Interviewer: What surface does this minibinder cover on its target, a bacterial ribonuclease HI family protein? Here are the sequences.

Target: MDKTTGAIVRSETDKGWWTLHTDGASQGNPGPAGAGAVLKDPAGVLFAKVSRSLGRATNNEAEYHALILGLEEAHKLAVDRLKIMLDSELVVRQVCGQYRVKNQRLRPLYTRVMDLLQDLEAYDILHIRREQNKEADALASAAASHGSEKGKMRFKKGD

Starting binder: SKEQEKKDLIEKMRKNIKRMKKIAEGYKEIVELIEAGKLEEAHYAAKEAEMAIDNLEDNMEDAFHLLDELLQ

The two are predicted to dock like this:
């Protein structure tokens, strides 16, 4: 038995990887803020767009709230394997354990993210460039601009 | 590459400069509110300035670590 060839001998279920893009936006920093997240199924098909107005927050707080929003949506959909992408290098490095989270406003958000990640069978978290995150950015920016509005959309036909 | 990493770090440093300037503007507003006797408004503005300072500290630490990586 060769452990390096585990891809040939798969588990009883072939579980594909979902993708999650998140972005937080803040006008004024702190200022009116919003969170956006886009979830795609393993075939790359858009499955859900979620957003939330955050009231007044810093940009780094908004990034964490967006990550939480997206992870909560993935949890509701029973996603097991998730590739997570966001354009905040700070948050990625904090979640990966490369940076210590010293900011008391960020610590409870960080803790919530780690709790949600523990529920996944596997995850990967990656820093991406802002140009690669336009869908999530648009959701976050709109939520920051429109105050108390909430937006949620799911695509049930796999489109 | 080292060249792309340096360019990205410069952009982070420039964003931090902009954040510092914004905080300084916030402090000028706090002073003006105190002079006007608007102490509750000054208190709120000071709390928002502290949020911005904490946020800047995180971003400055991020930039310092990346600079340290370039030295190694």
């Amino acid at each position: 038995m060769d452990k390096t060839t585990g891809a040939i001998v798969r588990s009883e279920t072939d579980k594909g990887w979902w993708t999650l893009h998140t972005d937080g936006a803040s006008q004024g920093n702190p200022g009116p803020a919003g969170a956006g997240a886009v979830l795609k199924d393993p075939a790359g098909v858009l499955f859900a767009k979620v957003s939330r107005s955050l009231g007044r927050a810093t940009n780094n707080e908004a990034e964490y709230h967006a990550l939480i929003l997206g992870l909560e949506e993935a949890h509701k959909l029973a996603v097991d394997r998730l590739k997570i992408m966001l354009d905040s290098e700070l948050v990625v490095r904090q979640v990966c354990g490369q940076y210590r989270v010293k900011n008391q406003r960020l610590r409870p958000l960080y803790t919530r993210v780690m709790d949600l990640l523990q529920d996944l069978e596997a995850y990967d978290i990656l820093h991406i460039r802002r140009e690669q995150n336009k869908e999530a950015d648009a959701l976050a920016s709109a939520a920051a601009s429109h105050g108390s509005e909430k937006g949620k959309m799911r695509f049930k036909k796999g489109d | 590459s080292k060249e792309q990493e340096k360019k990205d770090l410069i952009e982070k440093m420039r964003k931090n400069i902009k954040r510092m300037k914004k905080i300084a503007e916030g402090y000028k507003e706090i002073v003006e509110l105190i002079e006007a006797g608007k102490l509750e408004e000054a208190h709120y503005a000071a709390k928002e300035a502290e949020m911005a300072i904490d946020n800047l500290e995180d971003n400055m630490e991020d930039a310092f670590h990346l600079l340290d990586e370039l030295l190694q």

Designer: It covers a largely polar patch of helices and loops. The target's T58, N60 and N103 offer hydrogen bonds, P30, L90 and Y99 offer surfaces for packing, and R56, E89, R93 and K102 add charge. The binder meets them mostly through its second helix. None of these binders has been made or assayed, so the structures and the effects on binding are all predictions.

Interviewer: What happens with D to H at position 62, in the binder's second helix?

Designer: It is predicted to be beneficial, and this mutant becomes the parent sequence. The aspartate already rests against the target's L90 and Y99 and hydrogen-bonds to Y99. Histidine does likewise and also reaches the target's E89, though a backbone hydrogen bond and some packing by the binder's D58 and L66 are lost. Removing a negative charge near E89 plausibly helps.

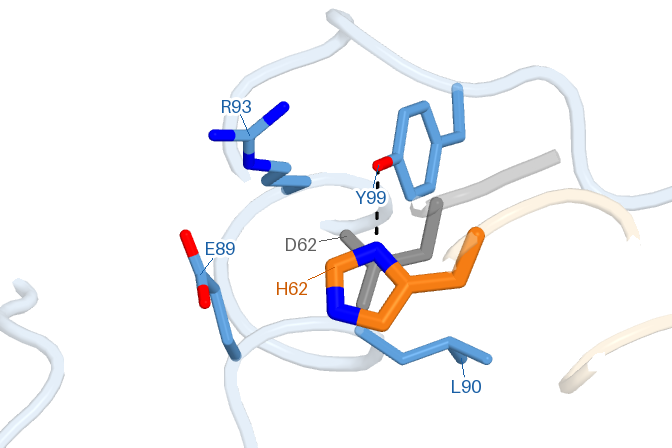
D to H at position 62, with the old side chain in gray, the new one in orange, and the target's E89, L90, R93 and Y99 in blue. The close-ups each come from a single predicted structure, whose polar contacts are dashed; a bond that most other predictions lack is treated as absent in the text.

Interviewer: How about D to Q at position 8 with E to D at position 69?

Designer: The pair comes out far behind in the prediction. In the parent sequence, D8 in the first helix grazes the target's R129, and E69 in the second forms a salt bridge with its R93. The shorter aspartate may not reach that arginine, but the mutant cannot be placed reliably on the target, and neither substitution can be singled out.

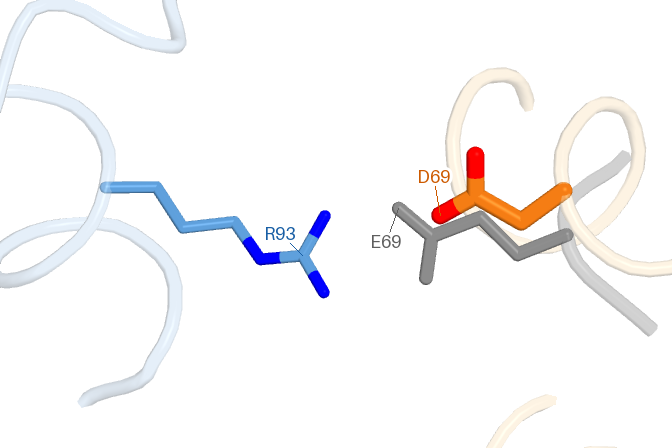
E to D at position 69, with the target's R93.

Interviewer: And E to W at position 29 with A to V at position 52?

Designer: That mutant is much less likely to bind, by the model, and its position on the target is uncertain. The binder's E29, in the first helix, has no lasting contact, while A52 in the second lightly brushes the target's N29 and P30. A branched valine might crowd that loop, although the tryptophan could also be responsible.

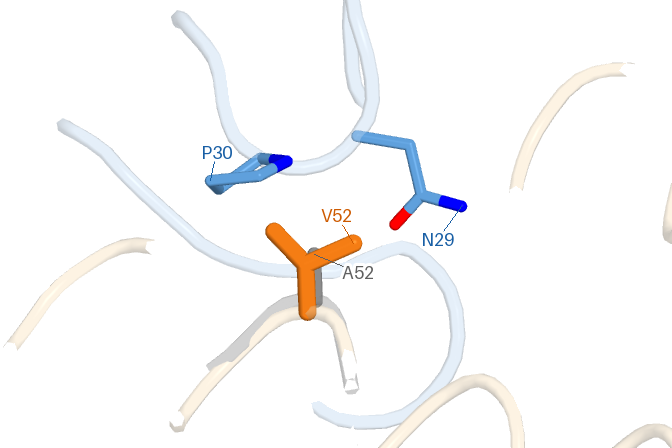
A to V at position 52, with the target's N29 and P30.

Interviewer: What about K to M at position 6, R to D at position 19 and A to L at position 49?

Designer: The modelled interface improves, and all three enter the parent sequence. Positions 6 and 49 hold no stable contact before or after. In the first helix, R19 skims the target's N29 and N59, and the aspartate skims only N29. The binder's Y44 also loses its hydrogen bond to the target's R56, so the contacts do not explain the gain.

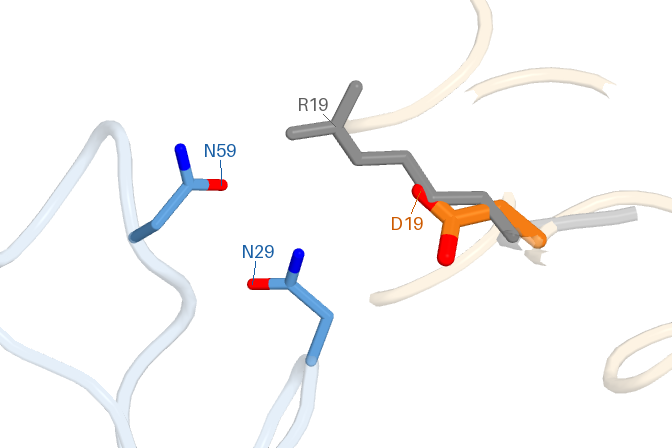
R to D at position 19, with the target's N29 and N59.

Interviewer: Take E to R at position 48, E to K at position 61 and H to S at position 62. How do they fare?

Designer: Together they are predicted to be strongly deleterious, leaving no dependable binding arrangement. In the parent sequence's second helix, E48 pairs with the target's R56, and E61 with its K102. Reversing those charges would set positive against positive, and serine is probably too small to replace the histidine's packing. Any of these could contribute.

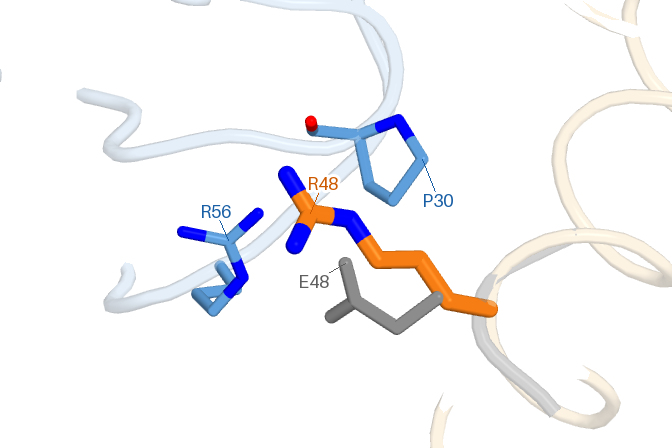
E to R at position 48, overlaid on the parent sequence's pose, with the target's P30 and R56.

Interviewer: What does D to E at position 54 do?

Designer: It is predicted to be neutral, and the parent sequence keeps its aspartate. Either acid reaches from the second helix to form a salt bridge with the target's R105. With glutamate there, the binder's E50 loses its own bridge to that arginine, at no apparent net cost.

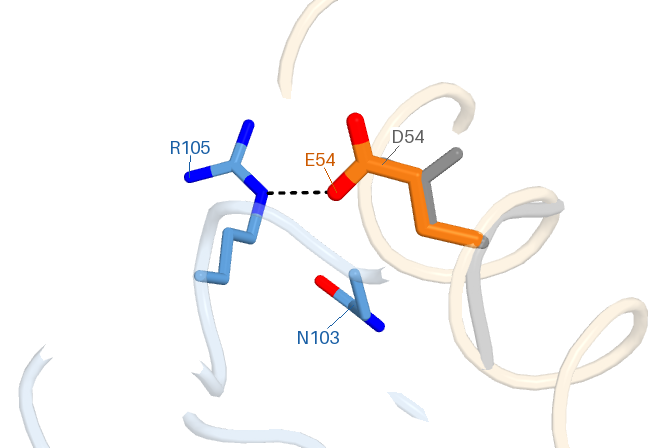
D to E at position 54, with the target's N103 and R105.

Interviewer: And E to W at position 50, N to S at position 59 and H to M at position 62?

Designer: This mutant underperforms badly in silico. Tryptophan gives up the salt bridge to the target's R105, and the short serine loses the asparagine's hydrogen bond to the target's N60. Methionine still lies against the target's E89, L90 and Y99 but lacks the hydrogen bond to Y99. Packing alone may not replace these polar contacts, though their shares cannot be separated.

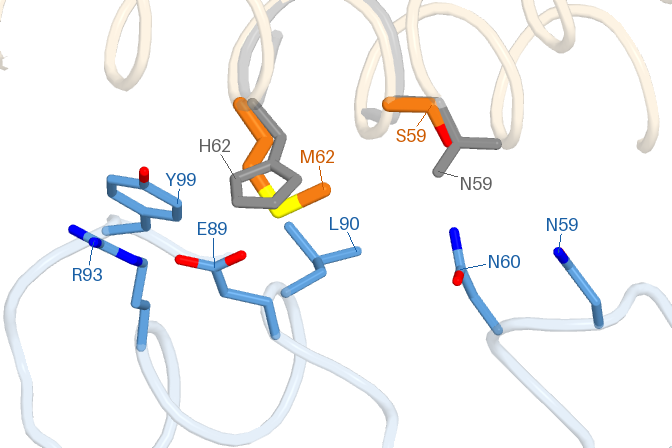
H to M at position 62 and N to S at position 59, with the target's N59, N60, E89, L90, R93 and Y99.

Interviewer: What about E to K at position 50 with A to V at position 63?

Designer: The mutant comes out ahead in the prediction, and both substitutions are carried forward. Both lie in the second helix, yet neither new side chain engages the target steadily, and the salt bridges from the binder's E50 and D54 to the target's R105 disappear. The contacts leave the gain unexplained, but they suggest that pairing with R105 is dispensable.

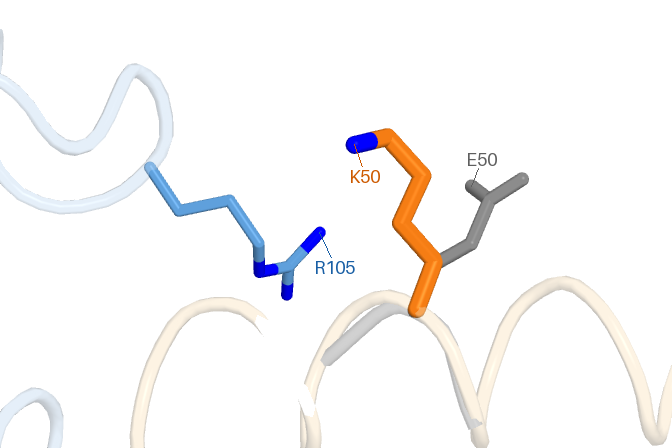
E to K at position 50, with the target's R105.

Interviewer: How does H to R at position 65 compare?

Designer: The modelled interface deteriorates. The histidine, late in the second helix, hydrogen-bonds to the target's R93 and leans on its Y99. Arginine keeps the Y99 contact but bonds to the backbone of the target's Q98 instead. Losing the R93 bond and bringing a positive charge near that arginine are both plausible costs.

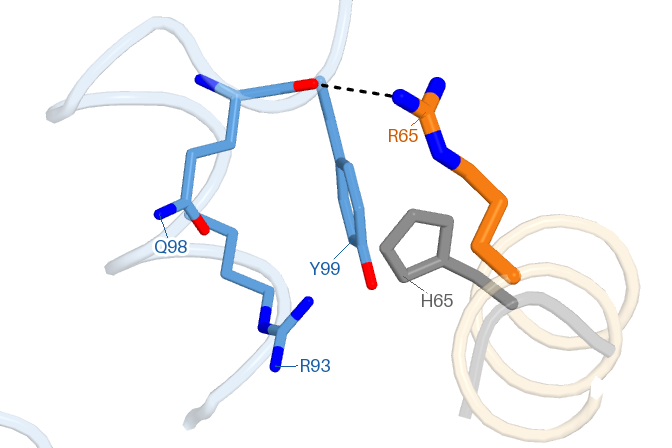
H to R at position 65, with the target's R93, Q98 and Y99.

Interviewer: And E to I at position 11, in the first helix?

Designer: It is predicted to be deleterious. The glutamate forms a salt bridge with the target's R130, whereas isoleucine has no charge to offer and finds no lasting partner. Since this is the only substitution, the charge pair appears to be useful.

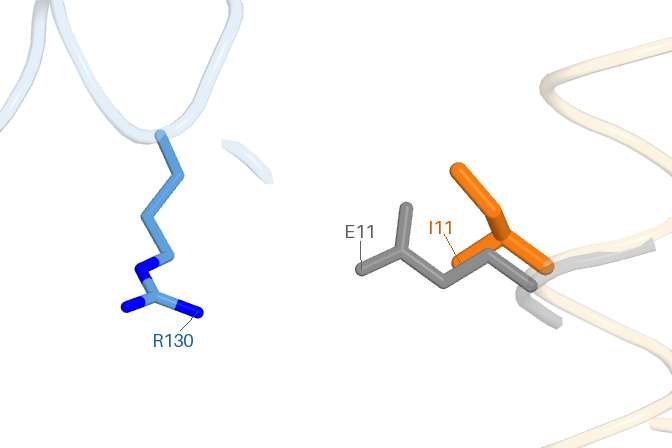
E to I at position 11, with the target's R130.

Interviewer: What happens with N to T at position 55?

Designer: That mutant falls far behind in the prediction. From the middle of the second helix, the asparagine hydrogen-bonds to the target's T58, N59 and N60. Threonine makes only glancing contacts, and the binder's E48 also stops packing against the target's R56. An amide can donate and accept hydrogen bonds through separate atoms, and a shorter hydroxyl side chain probably cannot span the same partners.

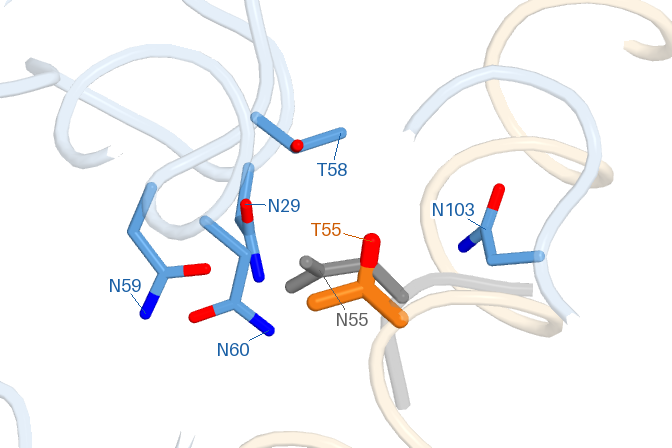
N to T at position 55, with the target's N29, T58, N59, N60 and N103.

Interviewer: What about Q to I at position 4?

Designer: It comes out about level in the prediction and is not retained. Near the start of the first helix, either side chain only grazes the target's R129, so there seems to be little interaction to gain or lose.

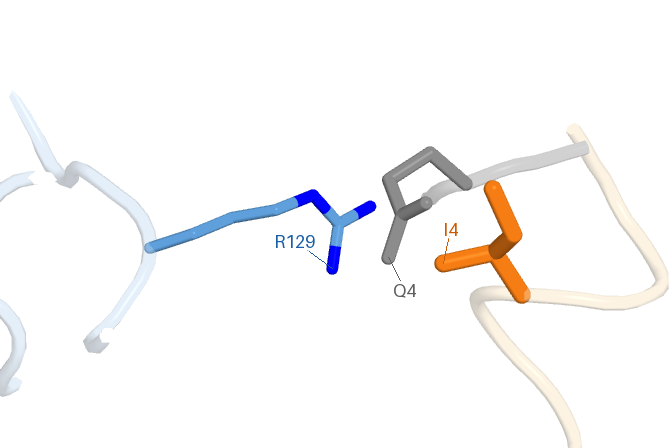
Q to I at position 4, with the target's R129.

Interviewer: And N to R at position 55?

Designer: By the model, it is far less likely to bind. No trustworthy placement emerges, so the arginine's contacts are unknown. A long, charged side chain presumably fits poorly where the compact asparagine bonds to the target's T58, N59 and N60.

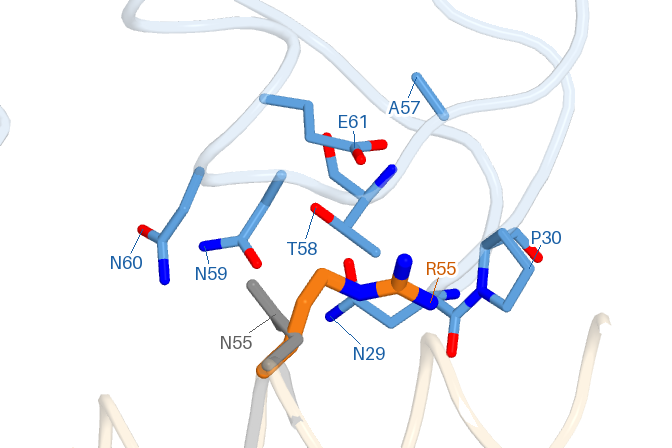
N to R at position 55, overlaid on the parent sequence's pose, with target residues including T58, N59 and N60.

Interviewer: Consider D to N at position 19, A to M at position 52 and E to Q at position 61. What is the result?

Designer: The combination underperforms in silico. In the current parent sequence, D19 hydrogen-bonds to the target's N29 and E61 pairs with its K102, and neither replacement amide holds its partner. Methionine gains packing against the target's P30, and the binder's N55 picks up a bond to N29, but the binder's E48 loses its packing with the target's P30 and R56. The losses seem to outweigh the gains.

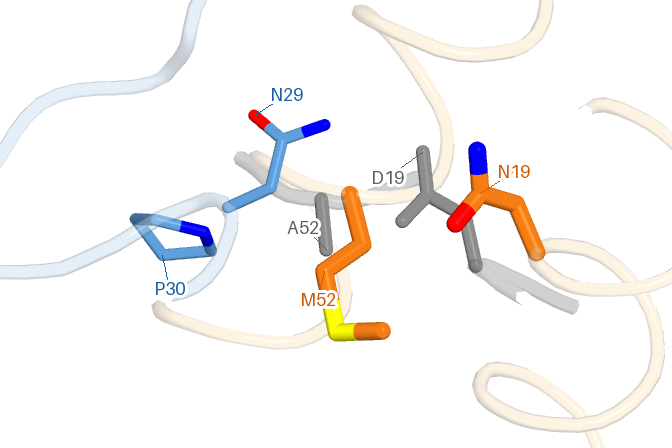
A to M at position 52 and D to N at position 19, with the target's N29 and P30.

Interviewer: How about N to Y at position 59 of the binder?

Designer: It comes out behind in the prediction. Tyrosine preserves the hydrogen bond to the target's N60, adds one to the target's own N59, and lies against both and against L90. The richer contacts do not account for the result. Perhaps the large ring is costly to accommodate on this polar patch.

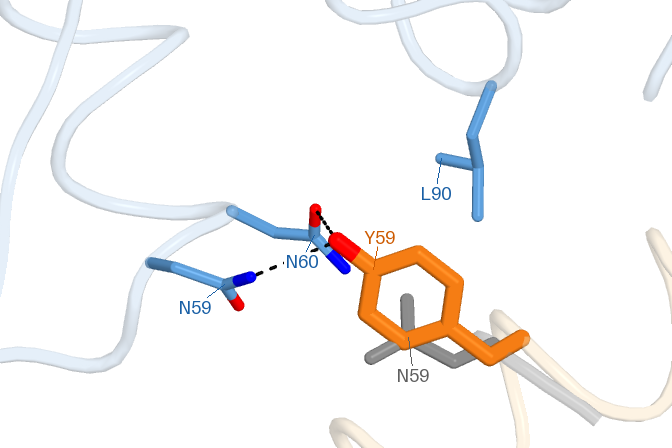
N to Y at position 59, with the target's N59, N60 and L90.

Interviewer: And D to L at position 54 with N to H at position 55?

Designer: The pair is predicted to be highly deleterious, and the binder has no reliable position on the target. In the parent sequence, D54 now only brushes the target's N103, while N55 bonds to its T58, N59 and N60. Given the other mutants at position 55, losing the asparagine is the likelier cause, though the leucine may contribute.

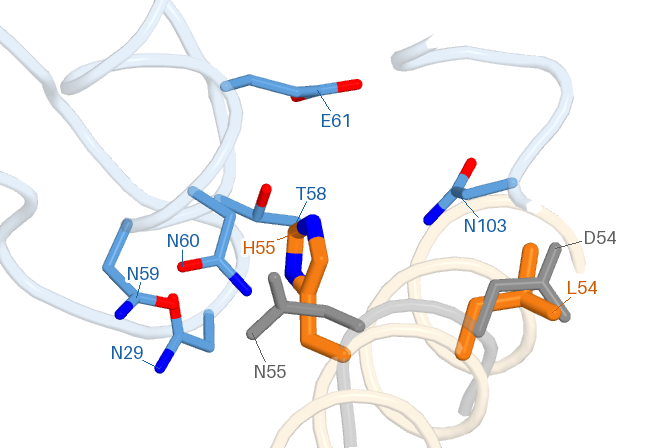
N to H at position 55 and D to L at position 54, overlaid on the parent sequence's pose, with target residues including T58, N59, N60 and N103.

Interviewer: Which design is best overall?

Designer: The one combining K to M at position 6, R to D at position 19, A to L at position 49, E to K at position 50, D to H at position 62 and A to V at position 63. It far outperforms the starting binder in silico, and its interface is predicted with confidence.

Its sequence is: SKEQEMKDLIEKMRKNIKDMKKIAEGYKEIVELIEAGKLEEAHYAAKELKMAIDNLEDNMEHVFHLLDELLQ

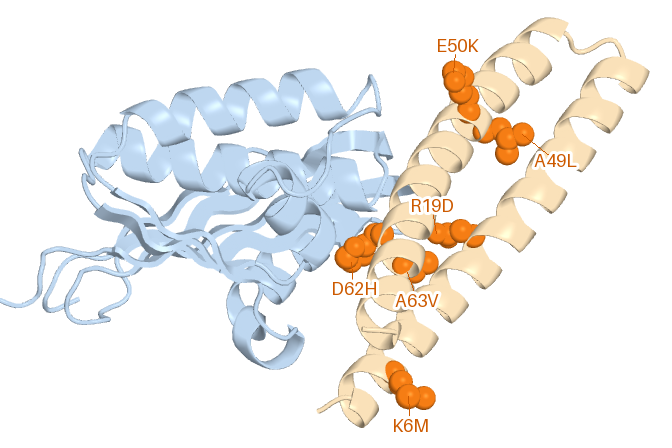
The whole final complex, with the target in pale blue, the binder in pale orange, and the side chains that differ from the start as orange spheres.

Interviewer: So what does this target want from a binder?

Designer: The predictions favor compact hydrogen-bonding side chains along the second helix. The clearest case is asparagine at position 55, facing the target's T58, N59 and N60, with another asparagine at 59 beside it. Histidines suit positions 62 and 65, where they combine hydrogen bonding with packing against the target's Y99.

Around that core, they favor acids opposite the target's basic residues. The binder's E11 with the target's R130 has the most direct support. Its D8, E48, E61 and E69 pair with the target's R129, R56, K102 and R93 respectively, and its D19 bonds to the target's N29, but the evidence for these comes only from combined substitutions. An acid facing the target's R105 appears optional.

The predictions argue against replacing the asparagine at position 55, placing tyrosine at 59 or arginine at 65, and removing or reversing the paired acids of the final design. Extra contacts alone are no assurance of better predicted binding.